# Substitutions in a minibinder against an Agaricales MYND-type domain-containing protein

The target is a MYND-type domain-containing protein from Agaricales.

Target sequence: MILTCYYCNKSLPKDQLKRCARCLLVTYCSKECQAKSWKASHKFNCNIHPFNASPSKPGELASEAERPAKHSPEWNERELDRSLSRWLELWRSSFCTWTTIALDLANHPADRVMTHCMRLVVEPRESEHDHAKDYQIINAAVVTIASIETKFPELDVYIDPTDFTRFRFVVVLQIEGEVRRVRLVQWNDLNAEKWRKISKDSSAELASDWVQVLTFGVENMSPQEVEGKLGRKKSV

Starting binder sequence: MKKELKIIAEDLLEYYQKFYKIRSVKPILDKKGEISGFEISFDPDKNNKKYSIDSSLVIKIYLAPKGILTIFENYKKN

All structures and binding effects here are computed predictions, not measurements.

## Lys6Glu

Lys6, in the binder's first helix, rests against target His49 and Phe51. By the model's reckoning, the Lys6Glu variant is a weaker binder than the starting design, which remains the baseline. The model cannot place this variant reliably, so contacts offer no explanation.

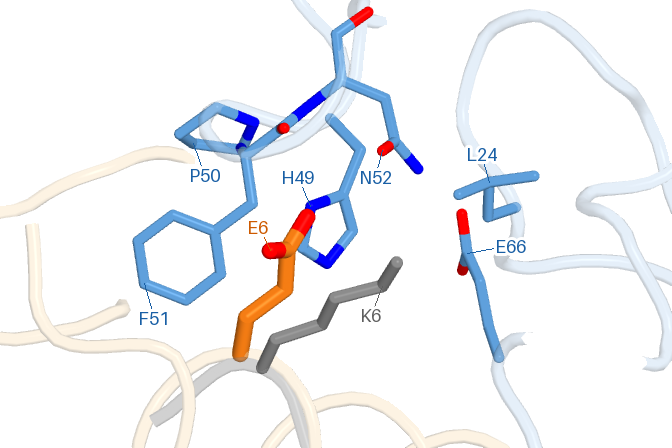
Lys6Glu overlaid on the baseline pose near target His49, Phe51 and Glu66, with the old side chain gray, the new one orange and target residues blue. Dashes in these pictures mark polar contacts in a single prediction; only those that persist from model to model count as bonds in the text.

## Tyr15Phe

Tyr15, further along that helix, contacts target Glu89. With Tyr15Phe, predicted binding rises sharply. The ring now lies against Ser85, Arg86 and Glu89 of a target helix. Removing the hydroxyl probably lets it settle there without burying a polar group. This design becomes the baseline.

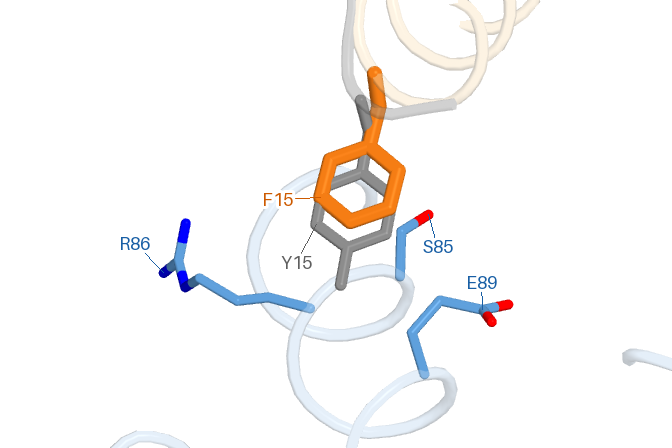
Tyr15Phe beside target Ser85, Arg86 and Glu89.

## Leu69Met

Leu69, on the binder's fourth strand, nestles among target Phe152, Glu154, Leu155 and Val182. Modelled affinity after Leu69Met is reduced, so leucine stays. Methionine loses the Glu154 contact but keeps the others. A flexible, unbranched chain may fit this largely hydrophobic patch less snugly.

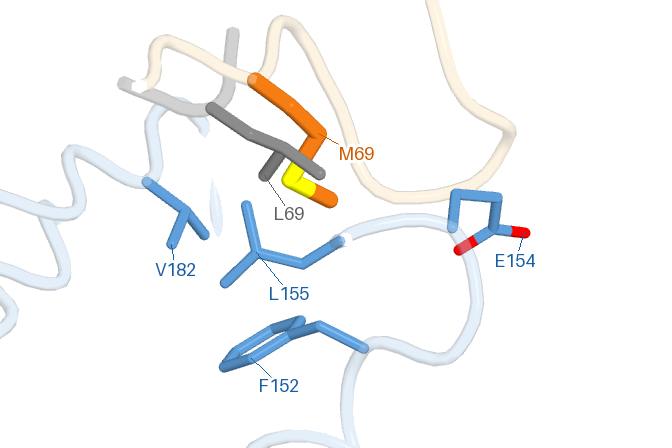
Leu69Met among target Phe152, Glu154, Leu155 and Val182.

## Lys6Leu

In the current baseline, binder Lys6 touches target Asn47. The model rates the Lys6Leu variant a weaker binder, and lysine is retained. Leucine finds no lasting partner, and the binder shifts, losing contacts with target Arg92, Asn188 and Leu190. Taken with Lys6Glu, this suggests that lysine's reach or positive charge is useful.

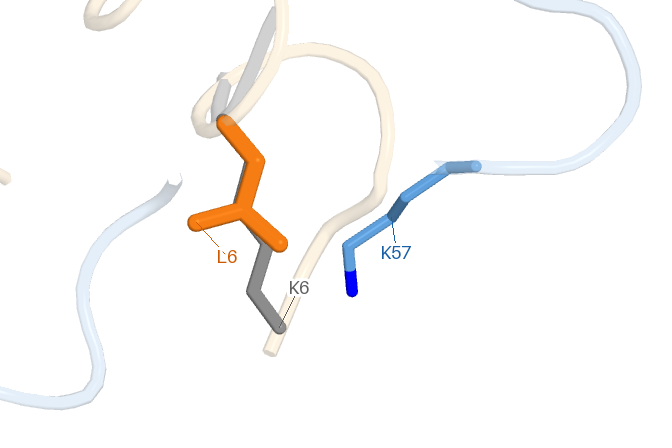
Lys6Leu with target Lys57.

## Thr70Ile

Binder Thr70 forms backbone hydrogen bonds with target Val182 and Leu184, pairing the fourth strand with a target strand. Given Thr70Ile, computed binding drops steeply, so threonine stays. Isoleucine keeps those bonds and adds packing against target Arg183, while binder Tyr75 moves from target Asn188 to Arg166. These contacts do not explain so large a loss.

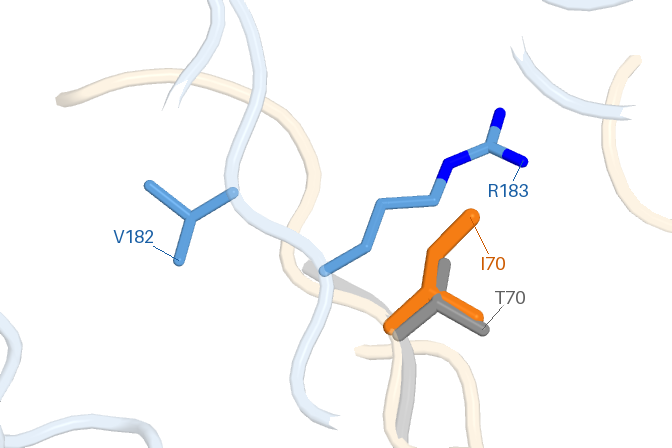
Thr70Ile beside target Val182 and Arg183.

## Glu73Lys

Glu73, on the same binder strand, lies against target Gln186 and hydrogen-bonds to it. Expected affinity after Glu73Lys is greatly reduced, and the baseline stands. No dependable pose emerges, but a positive charge may be unwelcome near target Arg166.

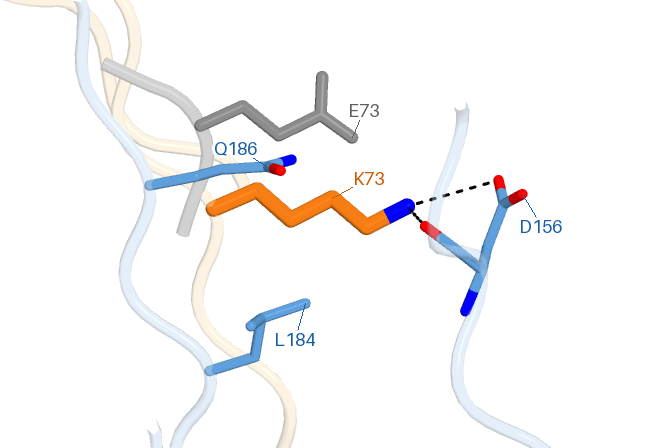
Glu73Lys with target Asp156, Leu184 and Gln186.

## Phe72Trp

Binder Phe72 contacts target Arg183 and Val185, while its backbone pairs with Leu184 and Gln186. By the model's reckoning, Phe72Trp binds about as well as the baseline, and it is not carried forward. Tryptophan instead meets target Leu184 and Gln186. The binder moves, gaining a salt bridge from its Asp11 to target Arg67 but separating its Tyr16 from target Glu89. Such gains and losses may cancel out.

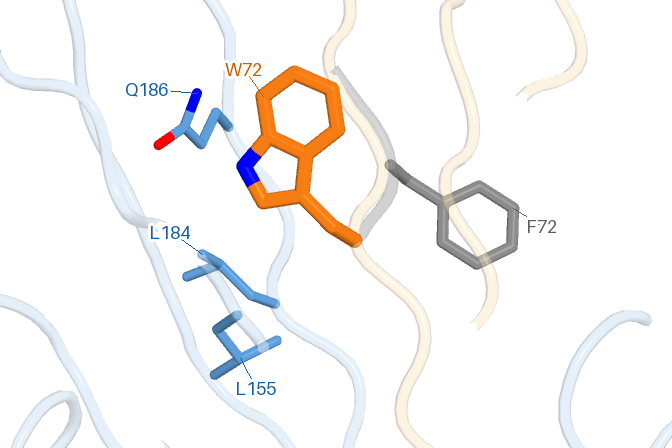
Phe72Trp near target Leu155, Leu184 and Gln186.

## Glu73Arg

This design replaces binder Glu73, the partner of target Gln186, with arginine. Predicted binding drops sharply, and glutamate stays. Again the binder cannot be placed with confidence. Both positive side chains fare poorly, which points to charge reversal as the likely cause.

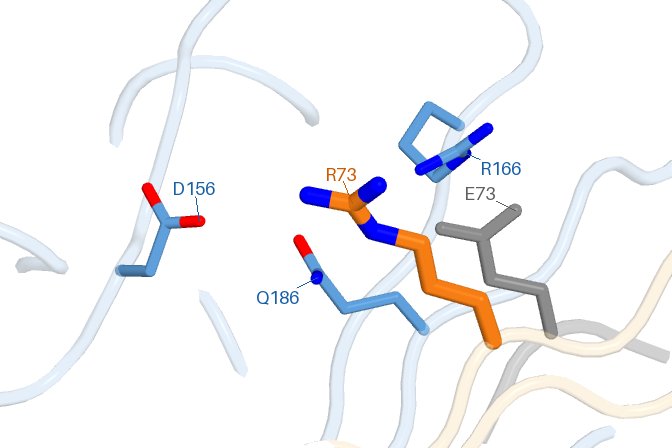
Glu73Arg with target Asp156, Arg166 and Gln186.

## Asn74Asp

Binder Asn74, next along the strand, hydrogen-bonds to target Arg92, touches Trp187 and pairs with the Gln186 backbone. Modelled affinity after Asn74Asp is much reduced, so asparagine remains. Aspartate keeps the Gln186 and Trp187 contacts and gains a backbone hydrogen bond to target Arg166, but loses Arg92. Binder Tyr75 and Lys76 also let go of target Asn188 and Leu190. The neutral amide may position this end of the strand in a way a carboxylate cannot, even with arginines nearby.

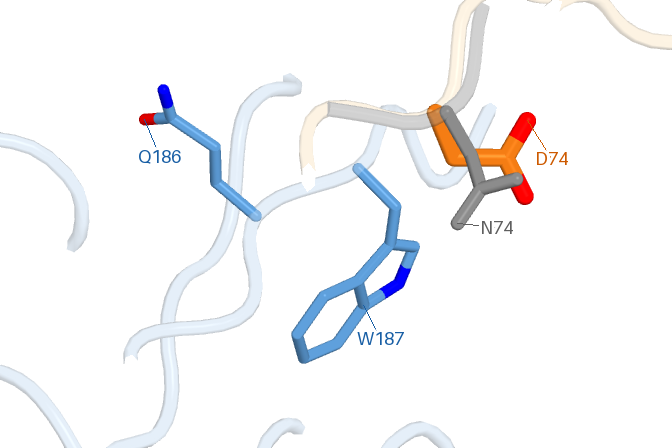
Asn74Asp beside target Gln186 and Trp187.

## Phe72Leu

Here leucine replaces binder Phe72, whose ring lies on target Arg183 and Val185. The model judges Phe72Leu a far stronger binder, and it joins Tyr15Phe in the baseline. Leucine keeps the same packing partners and backbone bonds, while the pose adjusts and binder Glu73 gains a salt bridge to target Arg166. A smaller hydrophobic side chain plausibly lets the strand seat better, so some of the benefit may arise at the neighboring residue.

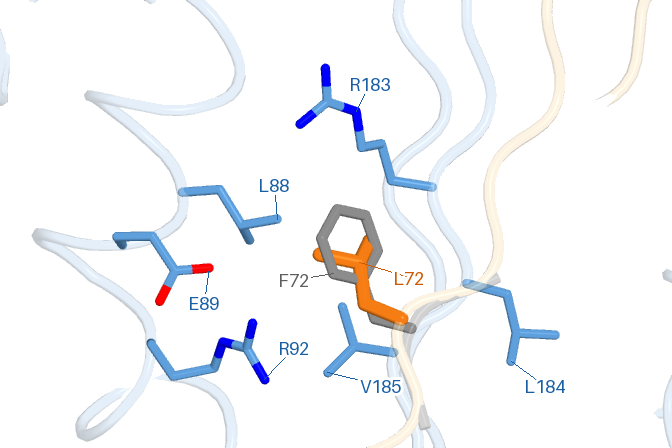
Phe72Leu among target Leu88, Glu89, Arg92, Arg183 and Val185.

## Leu72Lys

Binder Leu72 now covers target Arg183 and Val185 and pairs with Leu184 and Gln186. With Leu72Lys, computed binding falls steeply, and leucine is kept. Lysine contacts target Leu155 and Leu184, hydrogen-bonding to the Leu155 backbone, and the original strand pairing at this position disappears. Its charge is probably hard to accommodate beside target Arg183, pushing the binder into another pose.

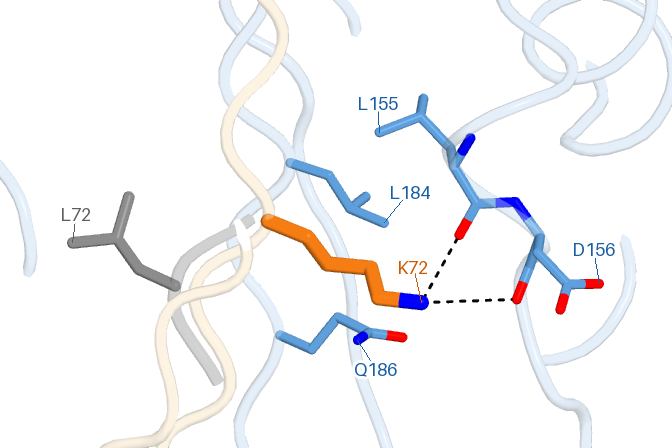
Leu72Lys near target Leu155, Asp156, Leu184 and Gln186.

## Ile22Arg

Ile22, on the binder's first strand, only grazes target Leu25. Predicted affinity after Ile22Arg is essentially unchanged, and the baseline stands. The pose shifts and arginine makes no consistent contact, suggesting that this position contributes little.

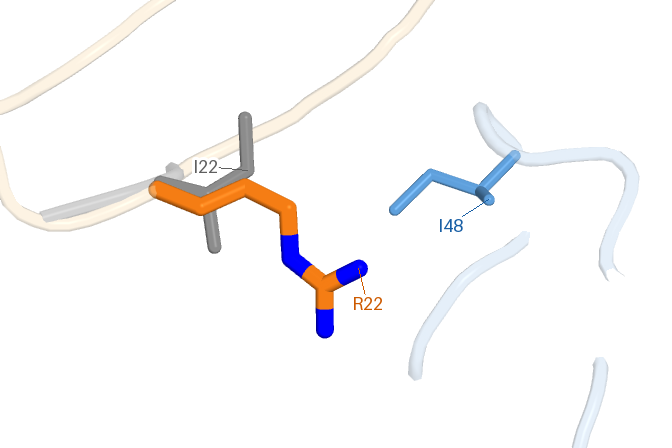
Ile22Arg with target Ile48.

## Glu10Lys

Glu10, in the binder's first helix, has no regular partner on the target. In the model, Glu10Lys binds about as well as the baseline, and it is not adopted. Lysine just brushes target Ser63 in a shifted pose. Charge reversal seems tolerable where a side chain is so little engaged.

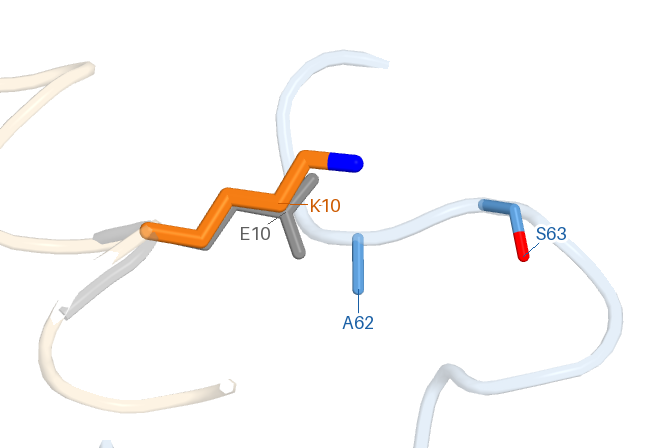
Glu10Lys near target Ala62 and Ser63.

## Leu69Ile

Binder Leu69 sits against target Phe152, Glu154, Leu155 and Val182. Given Leu69Ile, expected binding stays level, and leucine remains. Isoleucine reaches the same residues, although the binder shifts and its Leu72 leaves target Val185. Compared with methionine, either branched side chain appears to suit this patch better.

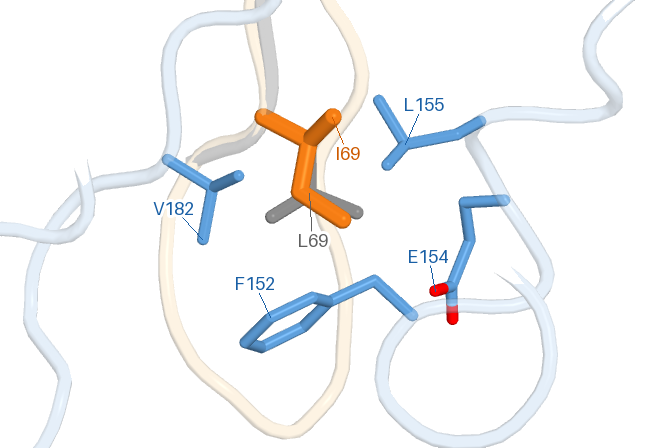
Leu69Ile among target Phe152, Glu154, Leu155 and Val182.

## Phe15Leu

Binder Phe15 spans target Ser85, Arg86 and Glu89. Computed affinity after Phe15Leu is greatly reduced, so phenylalanine stays. Leucine reaches only Ser85, the pose changes, and the salt bridge between binder Glu73 and target Arg166 is among the contacts lost. Hydrophobicity alone seems insufficient here: a broad ring probably covers this helix better.

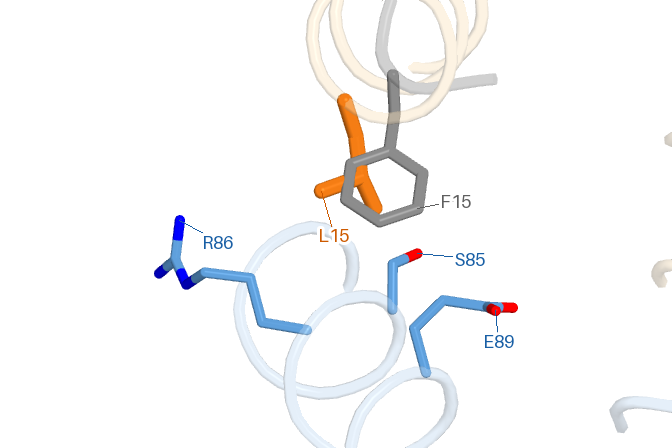
Phe15Leu beside target Ser85, Arg86 and Glu89.

## Tyr75Ser

Tyr75, at the end of the binder's fourth strand, leans on target Asn188. The model finds Tyr75Ser about as good a binder as the baseline, which is retained. Serine hydrogen-bonds to target Arg166, perhaps offsetting the lost ring packing and the lost contact between binder Lys76 and target Leu190.

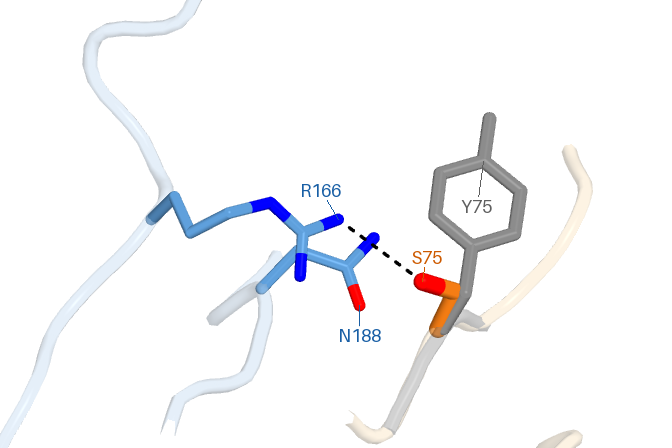
Tyr75Ser with target Arg166 and Asn188.

## Asn78Ser

Asn78, at the binder's C-terminus, makes glancing contact with target Leu190. With Asn78Ser, predicted binding holds steady, and the baseline is unchanged. Serine rests against Leu190, but a small contact at the chain's end probably adds little.

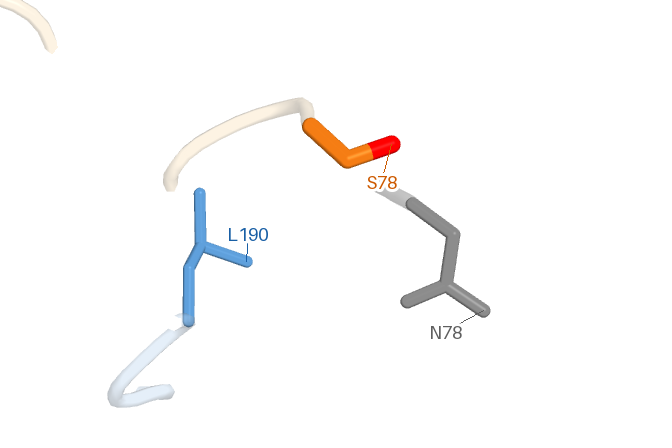
Asn78Ser beside target Leu190.

## Leu12Phe

Leu12, in the binder's first helix, lightly touches target Ser85 and Arg183. Modelled affinity after Leu12Phe is about the same, so leucine stays. The ring settles against Arg183 as the pose shifts, suggesting room for extra bulk but little reward for it.

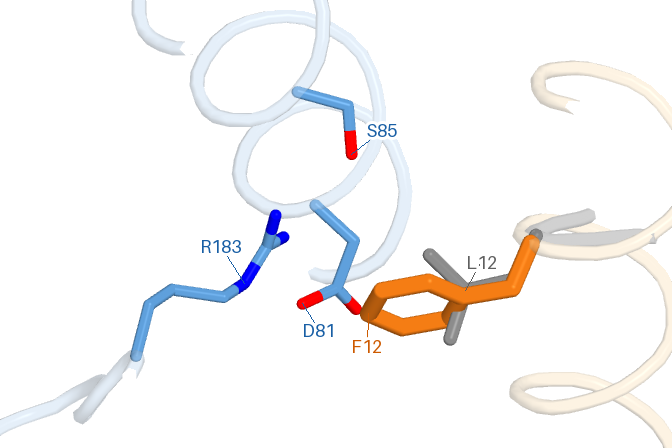
Leu12Phe near target Asp81, Ser85 and Arg183.

## The resulting design and what the target wants

The best design overall is Tyr15Phe/Phe72Leu, predicted to bind far more strongly than the starting design.

Its sequence: MKKELKIIAEDLLEFYQKFYKIRSVKPILDKKGEISGFEISFDPDKNNKKYSIDSSLVIKIYLAPKGILTILENYKKN

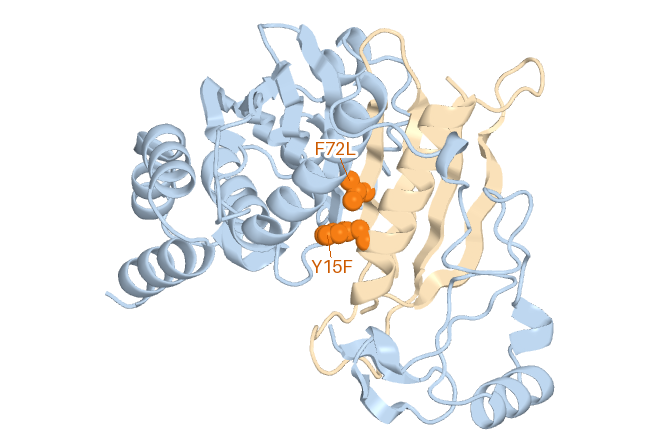
The whole complex, with the target pale blue, the binder pale orange and the Tyr15Phe/Phe72Leu side chains as orange spheres.

The predictions favor a binder whose fourth strand pairs, through the backbones of positions 68, 70, 72 and 74, with the target strand from Arg180 to Gln186. Along that binder strand, they prefer a branched hydrophobic residue at 69, threonine at 70 and a compact leucine at 72. They also favor glutamate at 73, facing target Arg166 and Gln186, and asparagine at 74, facing target Arg92.

The binder's first helix supplies the other main contact surface. Phenylalanine is preferred at 15, against target Ser85, Arg86 and Glu89, and lysine does better at 6 than either replacement tried. Binder Asp11 forms salt bridges with target Arg78 and Arg82, and binder Tyr16 hydrogen-bonds to target Glu89, though no design tests these two positions.

The predictions disfavor positive charge at binder positions 72 and 73, aspartate at 74, isoleucine at 70, methionine at 69, and tyrosine or leucine at 15. The substitutions tried at 10, 12, 22, 75 and 78 make little predicted difference, so those positions appear to allow more freedom.